Side-chain substitutions in a nanobody designed against a DUF1493 family protein

The target was a DUF1493 family protein from Bacteroidota.

Target sequence: MEKEFNELKLFLSEFWSYNITKIKEEYSLDDLGMYGDDKRDFLKAFFEKFDIDSEDMNYEKFCEPEIFNPLSFIFKKMKNEKIKIPINHLVSVIKKRKWFDPT

Starting nanobody, numbered sequentially rather than by an antibody scheme: QVQLQESGGGLVQPGGSLRLSCAASGDTDIINSIGWYRQSPGKQRELVATILLRRKPDHVYSVKGRFTISRENAKNAWYLQMNSLKPEDTGVYYCHALLLAGLESWGQGTQVTVSS

This is the structural model for those sequences.
């Protein structure tokens, strides 16, 4: 059982009202319902909590614009072109203590 | 599994008000958002209002100013308050849940008829 994954799950439960027993490593932040500013806020808090060097982070690759309207995404099934961030990638970032893009 | 049950539909005169309820049961802690949709005869289902539940305070989006979505005091139930109703508001109103991992659940719908 991976220590960093468990720590990340506890952090997620502090940030969002998640049932941590339902969180799987292959889920992306999008799968957890994070978009736009919520995703950006989570990532900033994540970098601070785990003392991550975020110099290489380009938020525009991953986070929808500030005025993102989830109605367009949910109702119209519009394709989301932002790169997804899986939970297991965040675990790897914790271990490295430095941001790198998921593949 | 999340189950949704709508209630509160019916016949109402133009200018009247109606409050729809949506109750969720089952694995409700995986609900990311609740929405109300409506379908008029011969038309596609359209979003009326939605409430995002991920962070406090809840984020509410409503297409029409006459309609307001709200949550019942930390319960797994939500309301659609419809004011100043017009005949064009006639249709079947559905509760929708967006769940963890992009899954969805729909209620069976409740009929709203606005007629003199």
């Amino acid at each position: 059982m991976e220590k960093e994954f468990n720590e990340l799950k506890l952090f997620l439960s502090e940030f969002w009202s998640y049932n941590i027993t339902k969180i799987k490593e292959e889920y992306s932040l999008d799968d957890l319902g994070m978009y736009g500013d919520d995703k950006r806020d989570f990532l900033k808090a994540f970098f601070e909590k785990f003392d991550i060097d975020s110099e290489d982070m380009n938020y525009e690759k991953f986070c929808e614009p500030e005025i993102f309207n989830p109605l367009s995404f949910i109702f119209k099934k519009m394709k989301n072109e932002k790169i997804k961030i899986p939970i297991n990638h965040l675990v790897s970032v914790i271990k490295k203590r430095k941001w790198f893009d998921p593949t | 599994q999340v189950q949704l049950q709508e209630s509160g539909g019916g016949l109402v005169q133009p200018g009247g008000s109606l409050r729809l309820s949506c109750a969720a049961s089952g694995d409700t802690d995986i609900i990311n958002s609740i929405g109300w949709y409506r379908q008029s005869p011969g038309k596609q289902r359209e979003l009326v209002a939605t409430i995002l539940l991920r962070r406090k305070p809840d984020h509410v989006y409503s297409v029409k100013g006459r309609f307001t979505i709200s949550r019942e005091n930390a319960k797994n139930a939500w309301y659609l308050q419809m004011n100043s109703l017009k005949p064009e508001d006639t249709g079947v109103y559905y509760c929708h849940a967006l769940l963890l991992a992009g899954l969805e659940s729909w209620g069976q719908g409740t009929q709203v008829t606005v007629s003199s």

Every structure and binding outcome described here came from computation, not from experiment.

The first variant made the substitution L99->F in the binder's CDR3, where the leucine only grazed target D31. With L99->F, the binder was predicted to bind less tightly than the starting sequence, which remained the working design. The model could not place the variant reliably. Since L99 hardly met the target, the ring may have disturbed the shape of the loop.

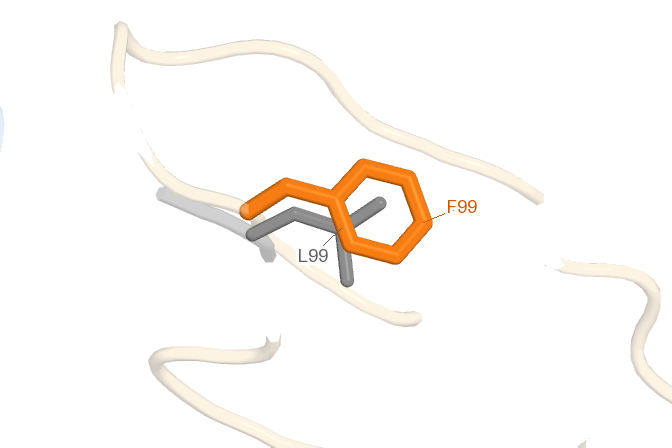
Close-up of L99->F, with the old side chain gray and the new one orange; target residues, blue in these close-ups, are too distant to appear here. Each close-up shows one of several predicted models, with close polar atoms joined by dashes; some don't hold up in repeat predictions, and the text doesn't count them.

T50->F altered a CDR2 residue with no consistent target contact. Calculations indicated that it was about neutral toward complex formation, and it was not kept. F50 lay against target P70, a natural partner for an aromatic ring, but the contact brought no evident gain.

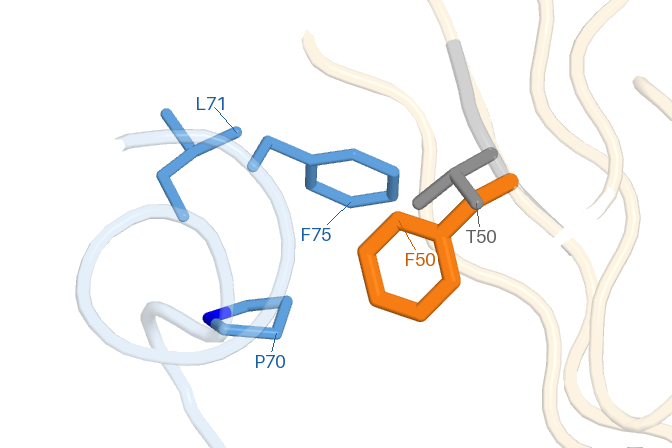
T50->F with target P70, L71 and F75.

R55->E reversed a charge in CDR2, where the arginine rested on target W16 and formed salt bridges with target D38 and D41. The computed verdict was that it made little difference, and R55 stayed. The binder shifted, with E55 lying against target E14 and hydrogen bonding to target S17 and, through its backbone, to target F15. Binder D29 and L100 gained contacts too. This rearrangement may have offset the lost salt bridges.

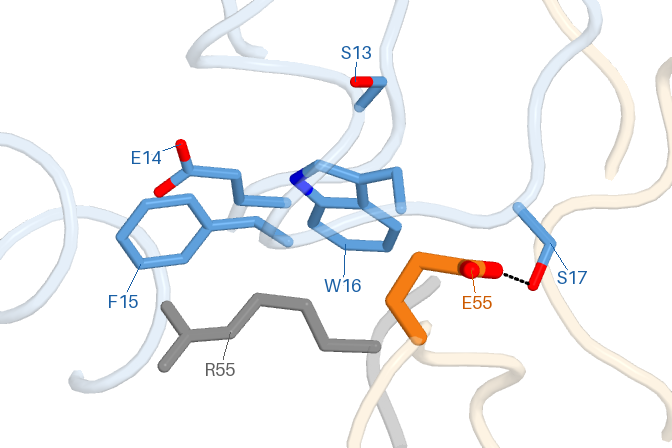
R55->E with target S13, E14, F15, W16 and S17, the old binder overlaid on the new pose.

L98->I changed the branching of a CDR3 side chain that made no lasting contact with the target. Per the model, binding moved neither up nor down, so the leucine was retained. I98 reached target I74, but this hydrophobic contact apparently added little.

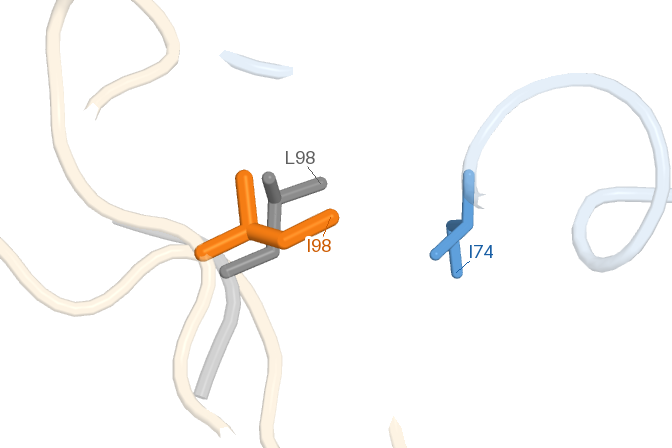
L98->I with target I74.

R55->Q replaced the arginine that met target W16, D38 and D41 with a neutral amide. Predicted binding worsened, and the substitution was dropped. No dependable binding arrangement emerged. Glutamine cannot form salt bridges, but charge alone does not explain the result, since glutamate had been tolerated. Perhaps glutamine failed to support the alternative pose that glutamate found.

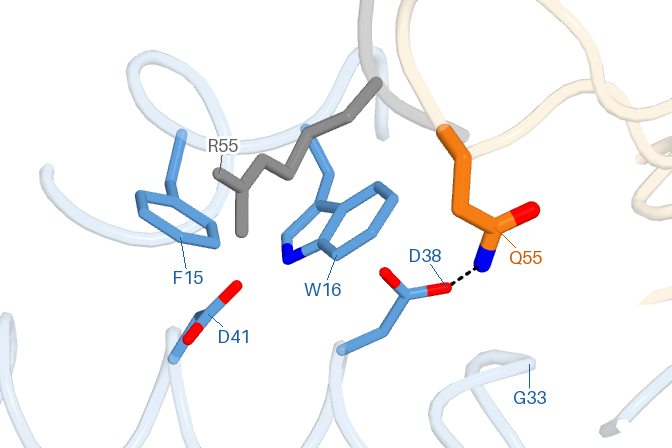
R55->Q with target F15, W16, G33, D38 and D41.

G102->E added an acidic side chain in CDR3, where glycine had only brushed target D31. Applied to this binder, it was predicted to be beneficial, and the variant became the working design. E102 formed a hydrogen bond with target Y35 and a salt bridge with target K79, which plausibly outweighed repulsion from nearby target D30 and D31. The pose also shifted. In the binder's framework, Y37 engaged target N69 and L71, L47 moved from target L71 to N69, and Y61 left target P70. Binder L100 lost target K22. The benefit may therefore have come partly from reseating the whole binder.

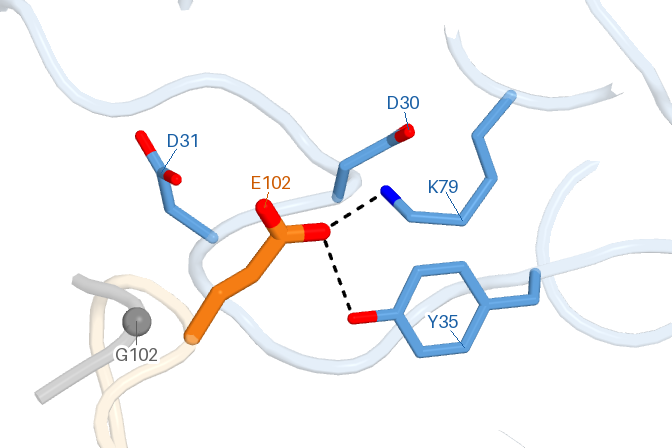
G102->E with target D30, D31, Y35 and K79.

L99->Y put a tyrosine at the CDR3 position that lay just within reach of target D31. With it, the binder appeared in the model to bind far less tightly, and L99 was kept. The complex could not be modelled with confidence. Together with the phenylalanine result, this suggested that the loop accommodates an aromatic ring poorly here.

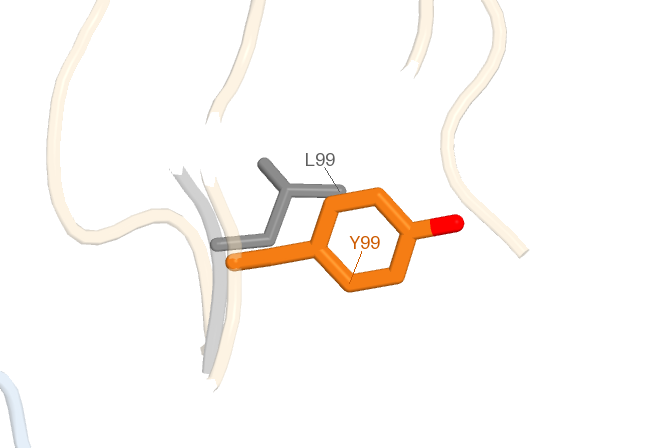
L99->Y, with no target residue near enough to be drawn.

R55->L and L100->V were tried together. R55 lay against target W16 and D41 and paired with the charges of D38 and D41, while L100 in CDR3 nestled against target Y27 and L32. Calculations indicated that the pair strongly disfavored complex formation, and both were discarded. No reliable pose was found. Leucine cannot form salt bridges and valine has less reach than leucine, so either change could have been responsible.

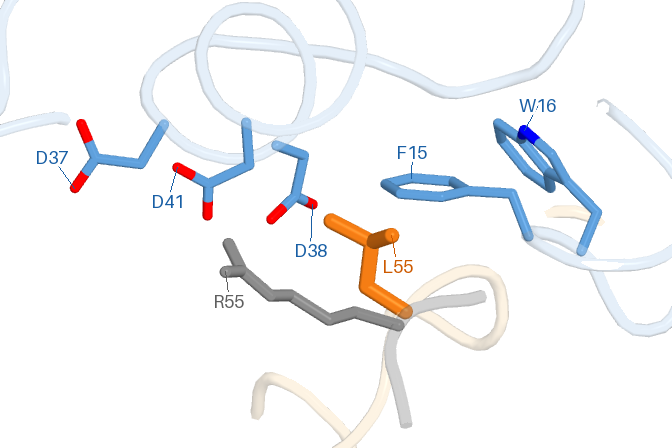
R55->L with target F15, W16, D37, D38 and D41.

D29->E lengthened a CDR1 side chain that hydrogen bonded to target N19 and formed a salt bridge with target K22. The computed verdict was favorable, and E29 joined E102 in the working design. The glutamate kept the bond to N19 but lost the salt bridge. Nearby, binder N32 settled against target Y18 and hydrogen bonded to it and to the backbone of target L32. The extra methylene may have let CDR1 sit better, with the gain arising at a neighboring residue.

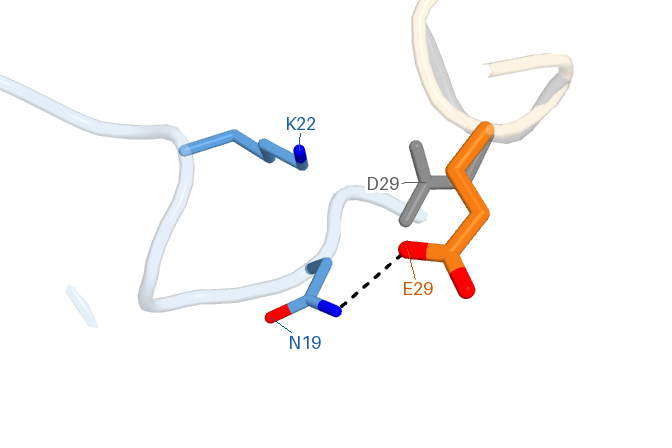
D29->E with target N19 and K22.

The next variant combined D27->E and R55->S. D27 in CDR1 formed a salt bridge with target K22, while R55 lay against target F15, W16 and D41 and still paired with both aspartates. Per the model, binding moved sharply downward, and neither was adopted. E27 preserved its salt bridge, but S55 only skimmed target W16 and D38. Binder N32 lost target Y18, and binder I30 lost target K22 as L100 gained it. Losing arginine's reach and charge is a plausible cause, although the two effects were not separated.

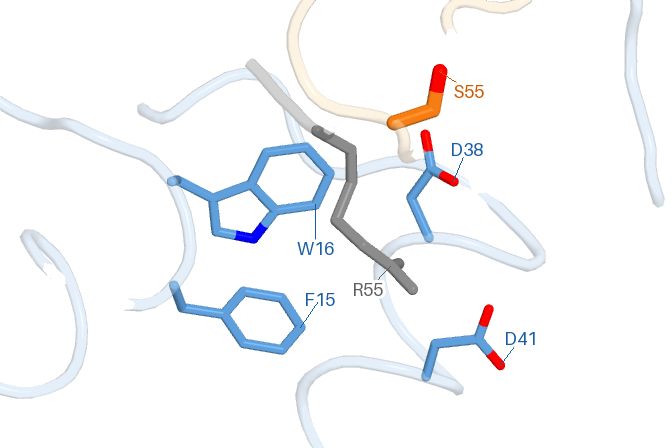
R55->S with target F15, W16, D38 and D41.

L99->V and L100->V shortened adjacent CDR3 leucines, the first in marginal contact with target D31 and the second set against target Y18, Y27 and L32. Predicted binding worsened greatly, and both leucines stayed. The model gave no trustworthy pose. Valine might underfill that hydrophobic patch, or its branching near the backbone might distort the loop, but L100->V was never tested alone.

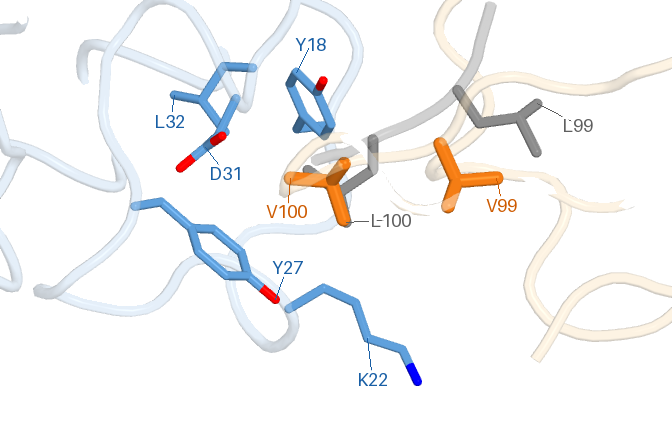
L99->V and L100->V with target Y18, K22, Y27, D31 and L32.

R54->H changed a CDR2 arginine that lay against target W16 and Y18 and hydrogen bonded with target S17. Applied to this binder, it was predicted to be detrimental, so R54 remained. H54 still touched both aromatic residues and bonded to the S17 backbone, but the bond from its own backbone was gone. Binder N32 also lost target Y18, and binder R55 lost target F15. The long, flexible arginine may have helped its neighbors stay seated.

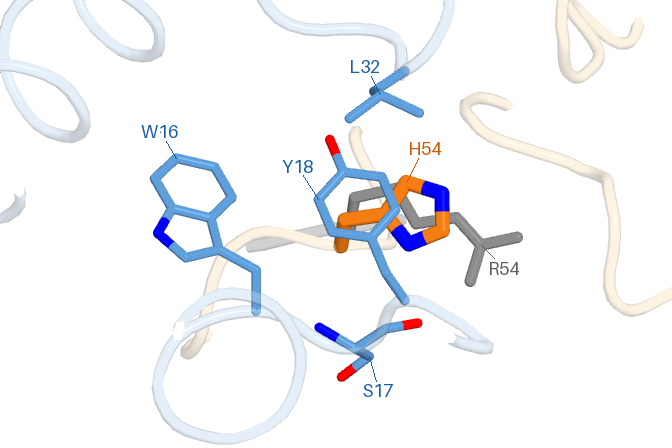
R54->H with target W16, S17, Y18 and L32.

L99->Y was then paired with A101->K in CDR3. L99 scarcely met target D31, whereas A101 made a backbone-to-backbone hydrogen bond with it. With both substitutions, the binder was expected to bind much less tightly, and they were set aside. Its placement was uncertain. Tyrosine alone had already caused a large predicted loss, so this variant said little about lysine at 101.

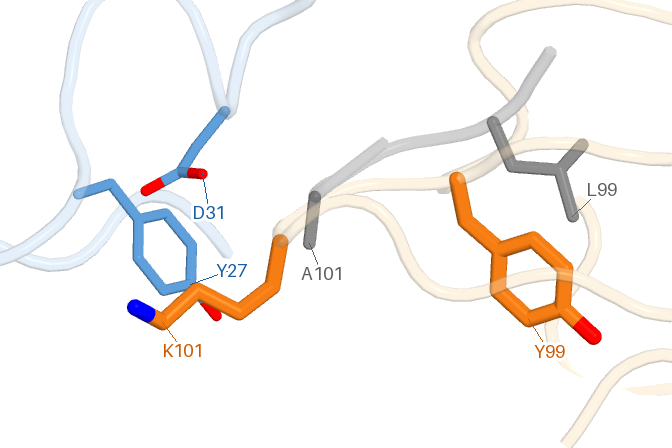
L99->Y and A101->K with target Y27 and D31.

R54->K and E102->I came together. R54 contacted target W16, S17 and Y18, while E102 lay against target D30 and bonded with target Y35 and K79. Calculations indicated that the combination strongly disfavored complex formation, and it was not carried forward. No convincing pose resulted. Lysine keeps the charge but lacks arginine's flat guanidinium group, and isoleucine cannot make glutamate's polar bonds. Either loss could have mattered.

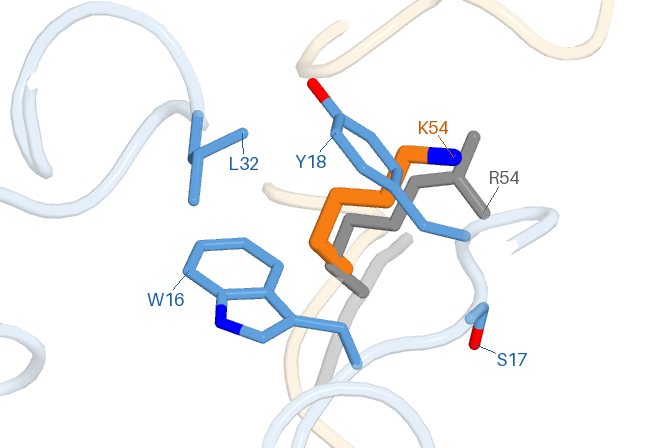
R54->K with target W16, S17, Y18 and L32.

H96->L replaced a histidine at the base of CDR3 that rested on target L71. The computed verdict was essentially no change, and H96 was retained. L96 made only slight contact with L71. Binder Y37 and R45 reached target F75, and Y37 traded its hydrogen bond with target N69 for one with the L71 backbone, while E102 lost its salt bridge with target K79. These gains and losses may have cancelled.

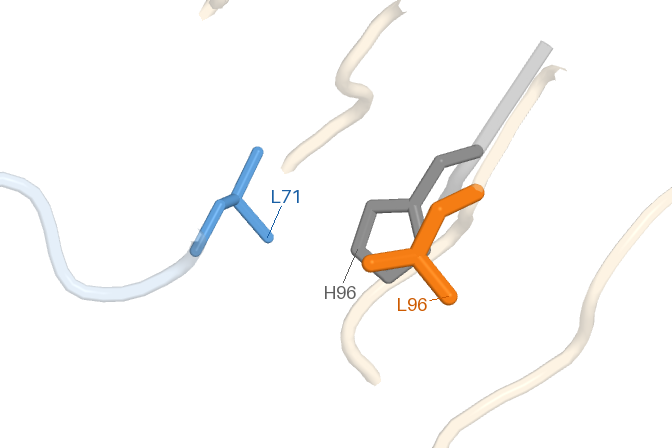
H96->L with target L71.

I30->M and N32->D both altered CDR1. I30 leaned on target K22, while N32 lay against target Y18 and hydrogen bonded to it and to the target L32 backbone. Per the model, binding moved far downward, and the working design stood. The variant had no well-supported pose. Aspartate cannot donate a hydrogen bond as asparagine does and brings a negative charge near an acidic surface, but the methionine could also have contributed.

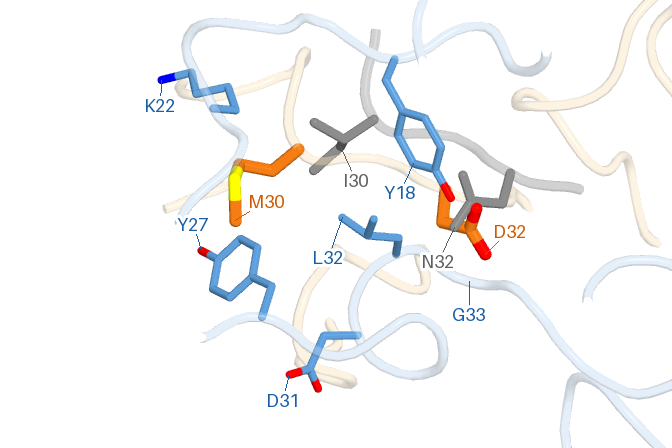
I30->M and N32->D with target Y18, K22, Y27, D31, L32 and G33.

E104->W introduced a large ring in CDR3, where glutamate only brushed target L71. Predicted binding held roughly steady, and the substitution was not kept. W104 merely grazed target I74, so its bulk seemed to go unused. The bonds from binder Y37 to target N69 and from binder E102 to target K79 disappeared, suggesting that neither was indispensable.

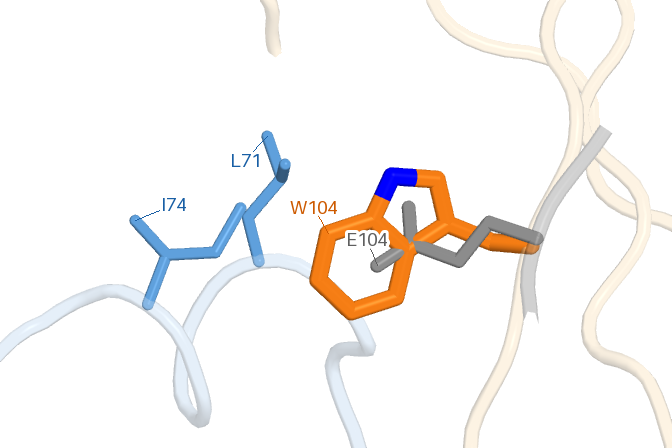
E104->W with target L71 and I74.

R55->Y placed an aromatic residue where arginine met target F15, W16, D38 and D41. Applied to this binder, it was predicted to be highly detrimental, and R55 stayed. The model could not settle on a pose. Although the site is partly aromatic, tyrosine probably could neither replace the salt bridges nor support the shifted arrangement seen earlier with glutamate.

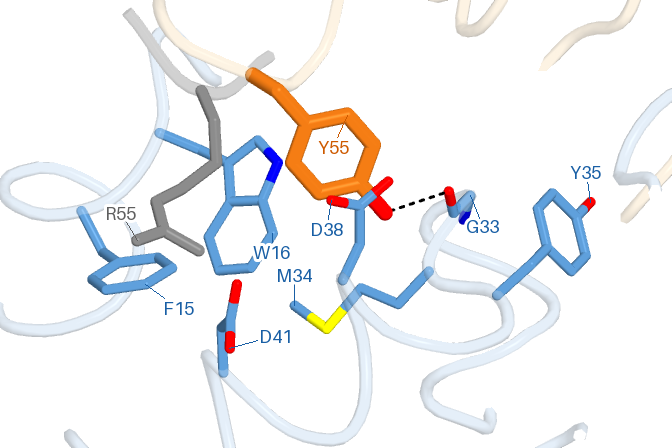
R55->Y with target F15, W16, G33, M34, Y35, D38 and D41.

D58->N was combined with A101->L. D58 in CDR2 had no regular target contact, and A101 made its backbone hydrogen bond with target D31. With both, the binder appeared in the model to bind more tightly, and this variant became the working design. N58 remained without a steady partner, while L101 kept the backbone bond and added side-chain contact with target Y27 and D31. That extra packing is a plausible explanation, but neither substitution was isolated, and removing a negative charge might also have helped.

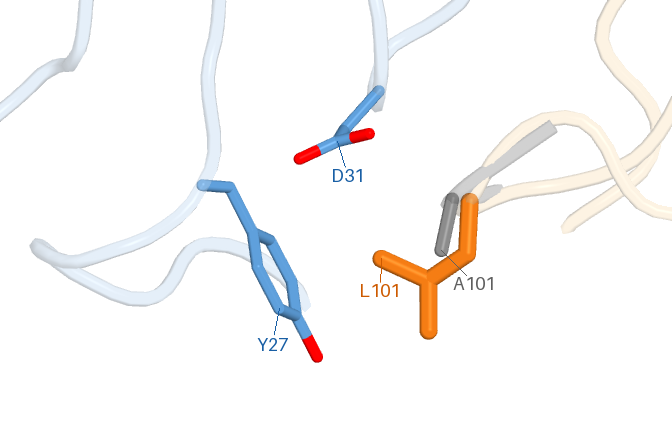
A101->L with target Y27 and D31.

This was the best design overall, carrying D29->E, D58->N, A101->L and G102->E. It had a confidently modelled interface and was predicted to bind far better than the start.

Final nanobody: QVQLQESGGGLVQPGGSLRLSCAASGDTEIINSIGWYRQSPGKQRELVATILLRRKPNHVYSVKGRFTISRENAKNAWYLQMNSLKPEDTGVYYCHALLLLELESWGQGTQVTVSS

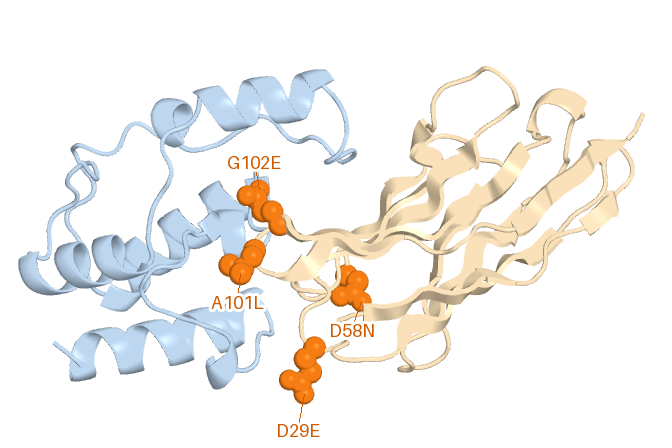
The whole final complex, with the target pale blue, the binder pale orange and the side chains that differ from the start as orange spheres.

Against this target, the predictions favor long, basic side chains in CDR2: R54 beside target W16, S17 and Y18, and R55 reaching past target F15 and W16 to D38 and D41. In CDR3, they favor a design with leucines at 100 and 101 covering target Y18, Y27 and L32, a backbone bond from 101 to target D31, and glutamate at 102 reaching target Y35 and K79. In CDR1, the favored arrangement has acidic D27 at target K22, E29 at target N19, and the N32 amide bonding to target Y18 and the L32 backbone. Binder Y37, L47, H59, Y61, H96 and W106 complete the interface along target F68, N69 and L71.

The predictions argue against aromatic rings at binder position 99, histidine at 54 and neutral replacements at 55, where even glutamate only broke even in a shifted pose. Valine at 100, aspartate at 32 and isoleucine at 102 are suspect, though each fared poorly only alongside another substitution. Hydrophobic substitutions at 50, 96, 98 and 104 offered no clear predicted gain, so a new contact there was not enough to make a better design.